The starting design was a 67-residue minibinder built around two helices and directed at the molybdenum cofactor biosynthesis protein MoaE from a Candidatus Bathyarchaeota archaeon. It had no reliably predicted position on the target. All structures and outcomes described here were computed, not measured.

Target sequence: MKVKISDKLDDLNSLLNEIKETSTDIGAIIIFVGSVRGLGRDGERVLRLEYEAYEGVVEKTLEKIISDLKDKYGIIDAIVEHKIGPAHVGEDTVYALVASRHREEGFKSLIELIERLKHEVPIWKREVTEKGSYWIKST

Starting binder sequence: SSLLTDEEVREELKEIDEFFDNAKKIVREMIPSSSPEAQEKLRRILEKLEEAQRAFKKDVRRQRRPQ

Folding the sequences together gives this model.
């Protein structure tokens, strides 16, 4: 497994190649890409998001989540990368990749991974709009 | 820009508390097995989580619809 928070995401094609090398039994890879949308709450124009997180805590939490998903769904591996600092409209902020033998457990696992990332992992953001800013939980 | 009802404020505050209380629990559980230097950093992270939690709650309360 690979878990990383950084001011810059690794190249997505490189991550795809990395997870493919973990096993010859992979029959499906499911990928989630999170990006900054141009309209925020109430339709205001978003200028940027500013992500905050604490190293060590986030990685440990995500590693536990991925380990739980391996036990629950029998997935082969997962990669999660999340950006910290400023992210402008159209930029990618999270890559989550799940490799599995078959697509069904891959989809189920990715859905749960994203929900747990949103609710259990201590990453939060400040949405900066034309009219001001406010704090938002991750996603 | 829409304002929140009293019920919506209560629900948002509950979700914020659940999120940050869980994050603080995770950090507290890491401390006993950590080096003295890492323990210091983790205790500072706890303080920052408390500050962030207060800031989120203040922001939600600022959005309350007048009664």
């Amino acid at each position: 497994m690979k878990v990383k928070i950084s001011d810059k995401l690794d190249d997505l094609n490189s991550l795809l190649n990395e997870i493919k090398e973990t096993s010859t039994d992979i029959g499906a890879i499911i990928i989630f890409v999170g990006s900054v949308r141009g309209l925020g709450r109430d339709g205001e124009r978003v200028l940027r998001l500013e992500y905050e997180a604490y190293e060590g805590v986030v990685e440990k939490t995500l590693e536990k989540i991925i380990s739980d998903l391996k036990d629950k769904y029998g997935i082969i591996d997962a990669i999660v990368e999340h950006k910290i600092g400023p992210a402008h409209v159209g930029e990618d902020t999270v890559y989550a990749l799940v490799a599995s033998r078959h697509r069904e457990e891959g989809f189920k696992s990715l859905i749960e991974l994203i929900e747990r990332l949103k609710h259990e992992v201590p990453i939060w953001k400040r949405e900066v709009t034309e009219k001001g800013s406010y704090w938002i939980k991750s996603t | 820009s829409s304002l929140l009802t009293d019920e919506e404020v209560r629900e948002e505050l509950k979700e914020i508390d659940e999120f940050f209380d869980n994050a603080k629990k995770i950090v507290r559980e890491m401390i006993p097995s950590s080096s003295p230097e890492a323990q210091e950093k983790l205790r500072r992270i706890l303080e920052k989580l408390e500050e962030a939690q207060r800031a989120f709650k203040k922001d939600v309360r600022r959005q309350r619809r007048p009664q």

Each variant was made from the best design so far, the incumbent, and compared with it. Substitutions were always in the binder.

## Variant 1: position 59

Aspartate 59, in the second helix, was changed to tryptophan. With the binder's placement uncertain, the aspartate had no known partners.

The variant was a poorer predicted binder and was dropped. It also lacked a dependable pose, so no contacts could explain the result.

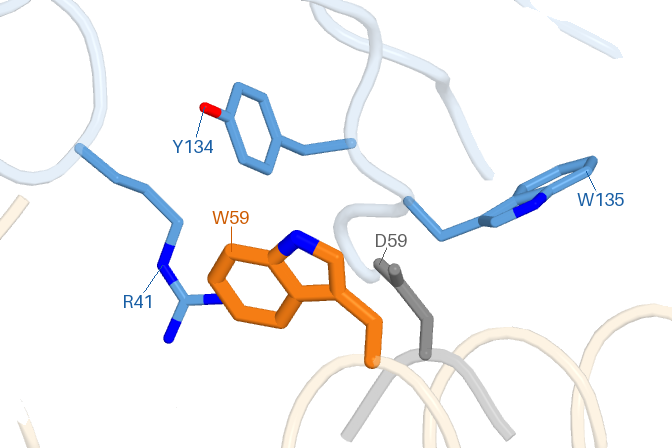
Aspartate 59 to tryptophan, with the old side chain in gray, the new one in orange and target residues Arg41, Tyr134 and Trp135 in blue. Throughout, dashed lines are the polar contacts of just the one model drawn; some don't hold up in repeat predictions, and the text doesn't count them.

## Variant 2: positions 4, 19 and 59

Leucine 4 to tryptophan, in the opening loop, was combined with phenylalanine 19 to tyrosine, in the first helix, and aspartate 59 to methionine. None of the original residues had established contacts.

Predicted binding was poorer, and the starting design remained the incumbent. The placement was still unresolved, and the effects of the substitutions could not be separated.

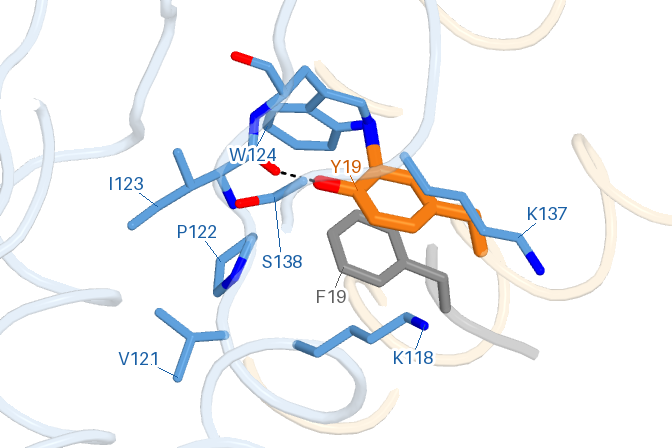
Phenylalanine 19 to tyrosine, with target residues including Val121, Pro122 and Trp124.

## Variant 3: position 59

Aspartate 59, still without an identifiable partner, was changed to glutamine.

This gave a better predicted binder, which became the incumbent and had a well-defined pose. Gln59 packed against the target's Tyr134 and Trp135 and formed a hydrogen bond to the backbone of Trp135. Glutamine is longer than aspartate, is neutral, and can both donate and accept hydrogen bonds. That pairing with the edge of a target strand probably helped fix the binder in place, in a way that tryptophan's bulk had not.

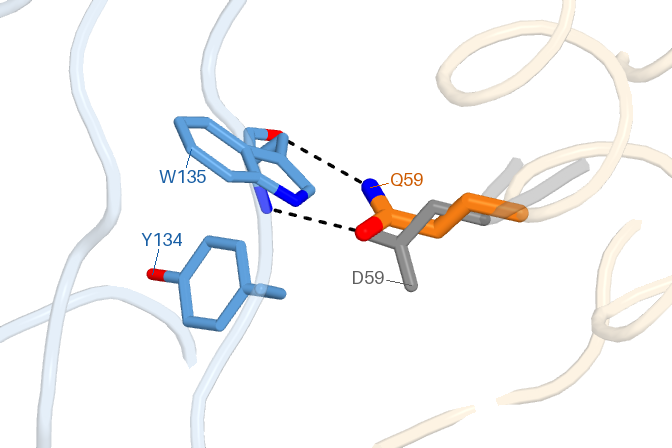
Aspartate 59 to glutamine, with target residues Tyr134 and Trp135.

## Variant 4: position 19

Phenylalanine 19 was changed to leucine. In the incumbent, its ring lay against the target's His119, Val121, Pro122, Trp124, Lys137 and Ser138.

The leucine variant was a poorer predicted binder and was discarded. Its pose was no longer reliable. Leucine is hydrophobic but smaller and branched, and it probably could not cover the surface spanned by the flat ring.

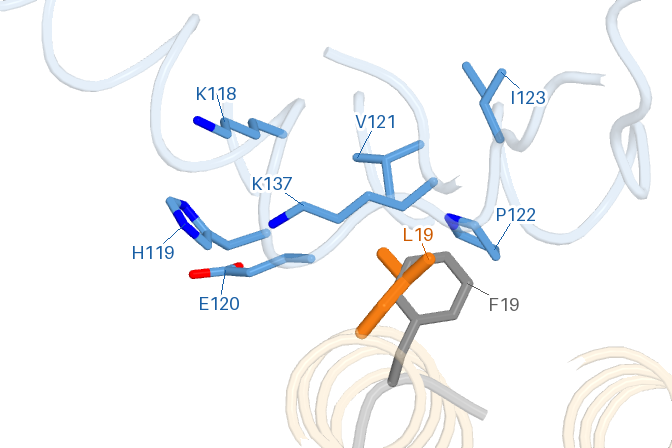
Phenylalanine 19 to leucine, with target residues including His119, Val121, Pro122 and Lys137.

## Variant 5: positions 1, 15 and 52

The substitutions were serine 1 to asparagine, glutamate 15 to methionine and alanine 52 to serine. Ser1 had grazed the target's Asp42, Glu15 in the first helix had formed a salt bridge with Lys137, and Ala52 in the second had rested on Trp124.

Together they made a poorer predicted binder, which was not kept. No clear placement emerged. Losing the charge pair or putting a hydroxyl beside the tryptophan might have been responsible, but neither was tested alone.

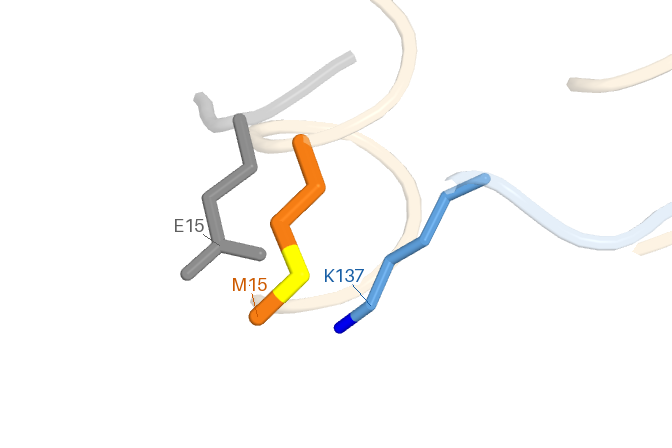
Glutamate 15 to methionine, with target residue Lys137.

## Variant 6: positions 15, 20 and 45

Glutamate 15 to phenylalanine was combined with phenylalanine 20 to serine and isoleucine 45 to arginine. Glu15 had paired with the target's Lys137, Phe20 in the first helix had packed against Trp124, and Ile45 in the second had met Tyr54.

The incumbent stayed, as this variant was a poorer predicted binder. The pose became uncertain. Removing a salt bridge while making two hydrophobic positions polar plausibly undermined the interface, although each substitution's share was unknown.

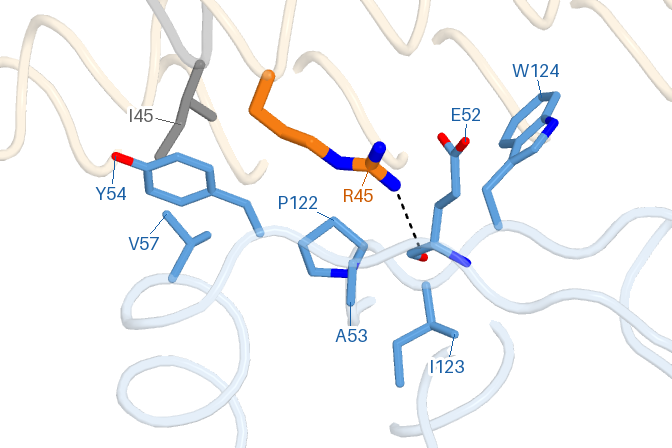
Isoleucine 45 to arginine, with target residues including Tyr54, Val57 and Trp124.

## Variant 7: position 56

Phenylalanine 56, in the second helix, was changed to glutamate. It had packed against the target's Trp124, Trp135, Ile136 and Lys137.

The result was a poorer predicted binder, and it was set aside. The model no longer placed it with any certainty. Despite the nearby lysine, this patch was largely nonpolar, and burying a carboxylate there would probably have been costly.

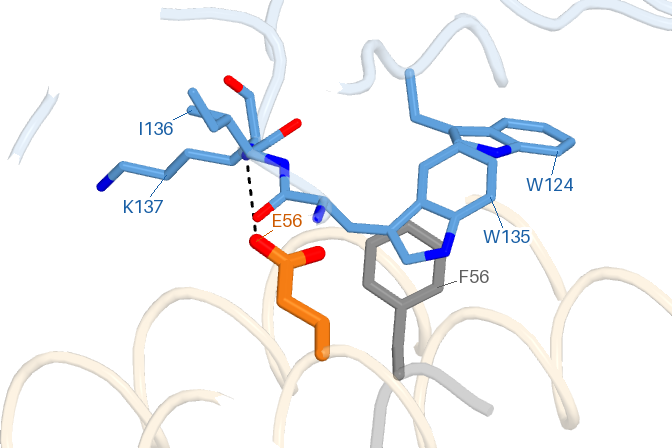
Phenylalanine 56 to glutamate, with target residues Trp124, Trp135, Ile136 and Lys137.

## Variant 8: position 19

Phenylalanine 19, which bridged the target's surface from Val121 and Pro122 to Lys137 and Ser138, was changed to methionine.

Methionine made for a poorer predicted binder, without a trustworthy pose, and phenylalanine was retained. Taken with the leucine result, this suggested that the site needed a broad, rigid ring as well as hydrophobicity.

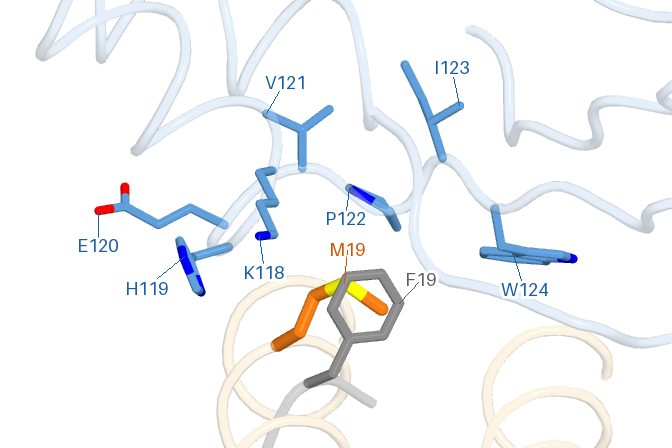
Phenylalanine 19 to methionine, with target residues including His119, Val121, Pro122 and Trp124.

## Variant 9: position 49

Leucine 49, in the second helix, was changed to tyrosine. The leucine had touched the target's Tyr54 and Trp124.

The variant took over as the incumbent, being a better predicted binder. Tyr49 kept those contacts and also reached Pro122. Aromatic rings pack well against proline, and the larger side chain probably filled space that leucine had left open.

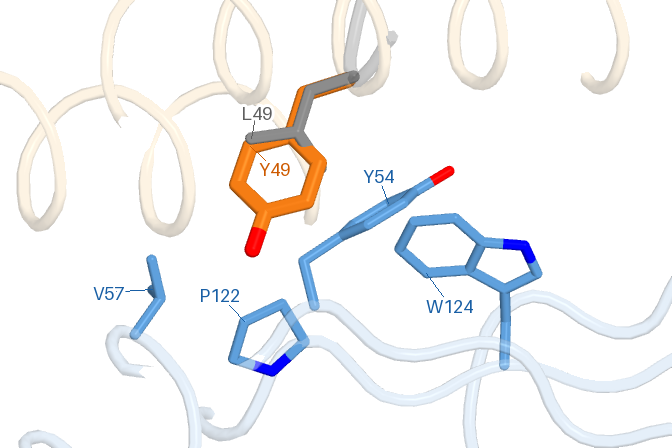
Leucine 49 to tyrosine, with target residues Tyr54, Val57, Pro122 and Trp124.

## Variant 10: position 56

Phenylalanine 56, seated against the target's Trp124, Trp135, Ile136 and Lys137, was changed to methionine.

Predicted binding was better, and the substitution was carried forward. Met56 touched the same residues, while the binder's Glu15 gained packing against Lys137 and Phe19 settled against Trp124. Unlike glutamate, methionine kept the position nonpolar, and its flexibility may have let the neighboring helix fit more closely.

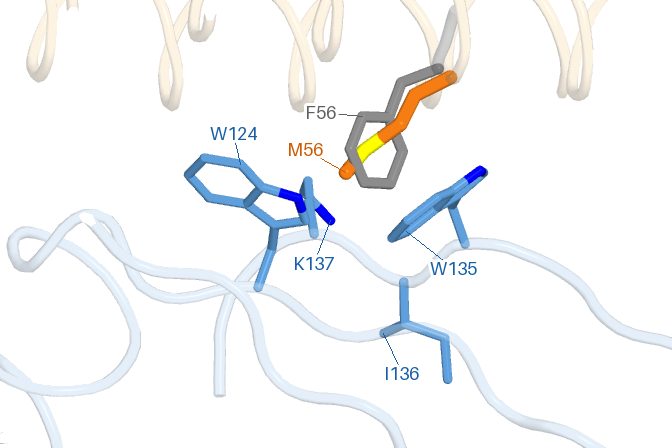
Phenylalanine 56 to methionine, with target residues Trp124, Trp135, Ile136 and Lys137.

## Variant 11: position 2

Serine 2, in the opening loop, was changed to lysine. It had made no consistent contact with the target.

Predicted binding was essentially unchanged, so the incumbent stood. Lys2 formed a backbone hydrogen bond with the target's Asp42, but such a contact at a presumably mobile chain end seemed to add little.

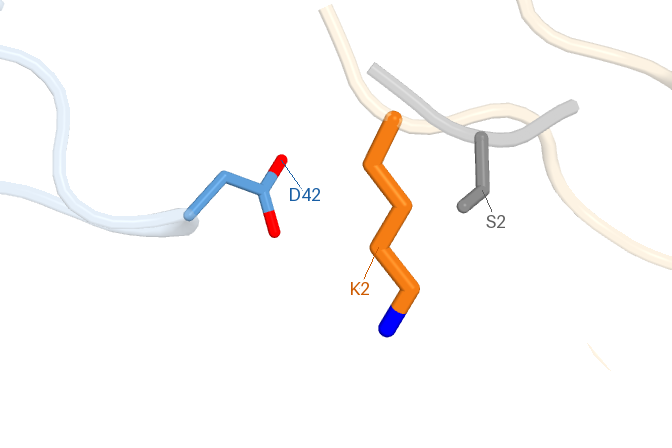
Serine 2 to lysine, with target residue Asp42.

## Variant 12: positions 20, 26 and 48

Phenylalanine 20 to tryptophan and isoleucine 26 to threonine, in the first helix, were combined with lysine 48 to arginine, in the second. The old residues had packed against the target's Trp124, Val57 and Tyr54, respectively.

The combination was a better predicted binder and became the incumbent. Trp20 stayed on Trp124, while Thr26 only brushed Val57, Lys60 and Thr61. Arg48 formed a salt bridge with Glu52 and lay against Tyr54 and Trp124. Elsewhere, the binder's Ile16 gained packing against Lys137, while Glu15 lost its packing there, as did Phe19 on Trp124 and Gln59 on Trp135. The new salt bridge was a plausible contributor, but this comparison could not single it out.

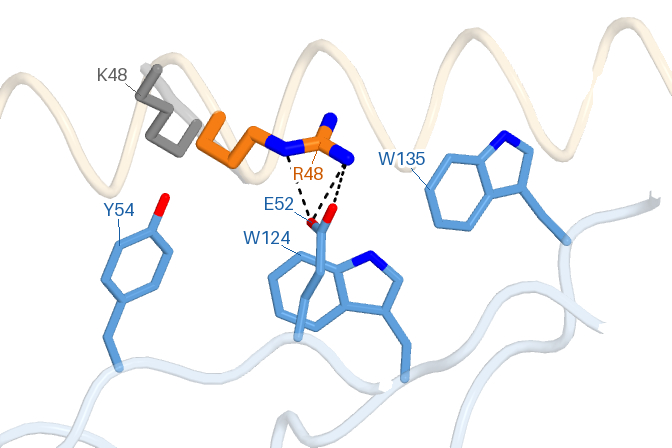
Lysine 48 to arginine, with target residues Glu52, Tyr54, Trp124 and Trp135.

## Variant 13: position 23

Alanine 23, in the first helix, was changed to glycine. Its methyl group had packed against the target's Pro122.

This was a far poorer predicted binder and was rejected. Gly23 hardly reached Pro122, and the binder's Ile16 and Arg48 lost their packing against Lys137 and Trp124, respectively. Removing the methyl group probably left a gap, and glycine's flexibility may also have loosened the helix.

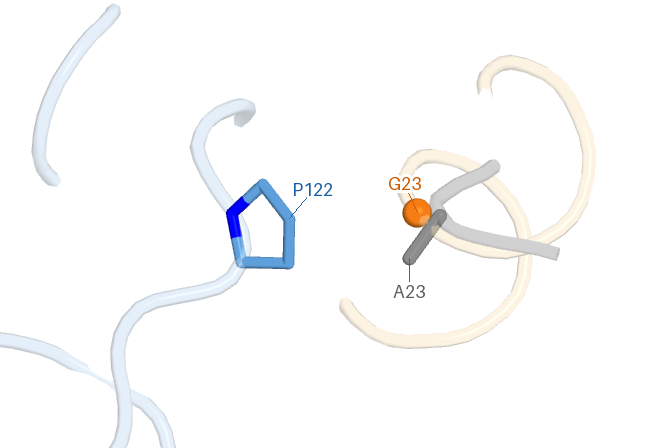
Alanine 23 to glycine, with target residue Pro122.

## Variant 14: position 52

Alanine 52, in the second helix, was changed to methionine. In the incumbent it made only glancing contact with the target's Trp124.

A better predicted binder resulted, and it replaced the incumbent. Met52 packed against both Trp124 and Trp135, although the binder's Arg48 gave up its contact with Trp124. The longer, sulfur-containing side chain probably covered aromatic surface that alanine could not reach.

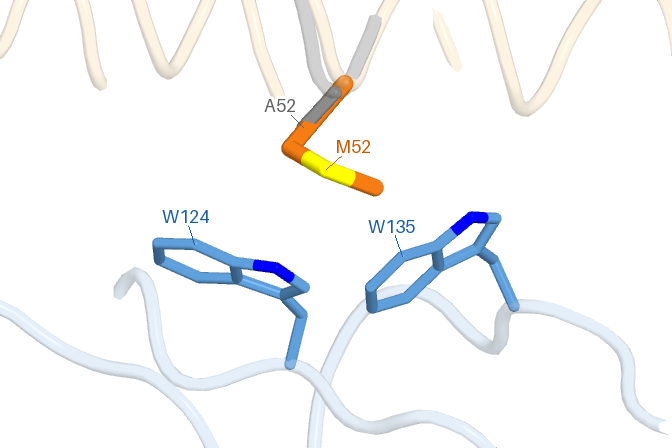
Alanine 52 to methionine, with target residues Trp124 and Trp135.

## Variant 15: position 48

Arginine 48 was changed to glutamine. It had formed a salt bridge with the target's Glu52 and packed against Tyr54.

The glutamine variant was a poorer predicted binder, so arginine stayed. Gln48 still met Tyr54, but the salt bridge was gone, which suggested that the charge pair mattered. Lysine had not made that bridge either, so arginine's reach and broad charged tip probably counted too.

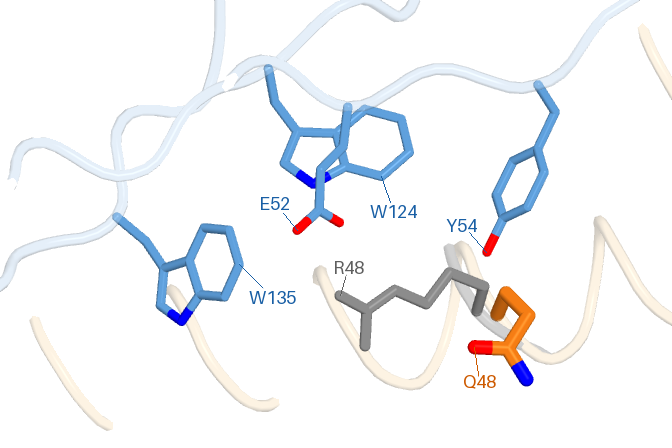
Arginine 48 to glutamine, with target residues Glu52, Tyr54, Trp124 and Trp135.

## Variant 16: position 55

Alanine 55, in the second helix, was changed to serine. It had only skimmed the target's Trp135.

The two designs were comparable as predicted binders, and the incumbent was kept. Ser55 touched Trp135 just as lightly, so the hydroxyl apparently made little difference at this peripheral position.

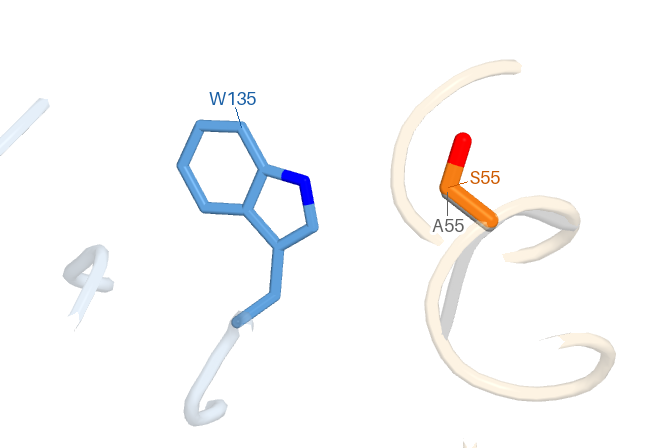
Alanine 55 to serine, with target residue Trp135.

## What the predictions favored

Variant 14 was the best design overall, a far better predicted binder than the start, with a confidently modelled interface. It carried Trp20, Thr26, Arg48, Tyr49, Met52, Met56 and Gln59.

Final binder sequence: SSLLTDEEVREELKEIDEFWDNAKKTVREMIPSSSPEAQEKLRRILERYEEMQRAMKKQVRRQRRPQ

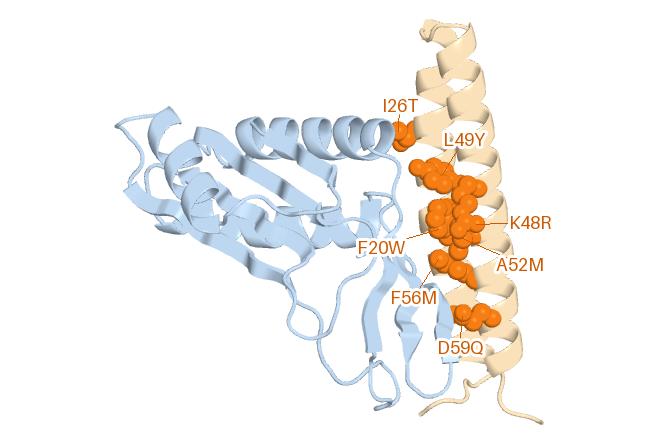
The whole final complex, with the target in pale blue, the binder in pale orange and the side chains that differ from the start as orange spheres.

The predictions favored close, largely nonpolar packing around the target's Tyr54, Pro122, Trp124 and Trp135. In the binder's first helix, this meant phenylalanine at 19 and alanine at 23 against Pro122, with an aromatic residue at 20 against Trp124. In the second, it meant tyrosine at 49 and flexible methionines at 52 and 56 against the tryptophans. The binder's Val27, Met30 and Ile45 extended the packing to the target's Val57, and Ile16 lay against Lys137, though none was tested alone.

Around this core, the predictions favored polar residues with specific partners: glutamine at 59 for the backbone of the target's Trp135, and arginine at 48 for its Glu52. The binder's Glu12 and Glu15 also paired with the target's Arg41 and Lys137, although their individual value was not established. The substitutions at positions 2 and 55 offered no clear gain. Those to avoid were leucine or methionine at 19, glutamate at 56, glutamine at 48, tryptophan at 59 and, especially, glycine at 23.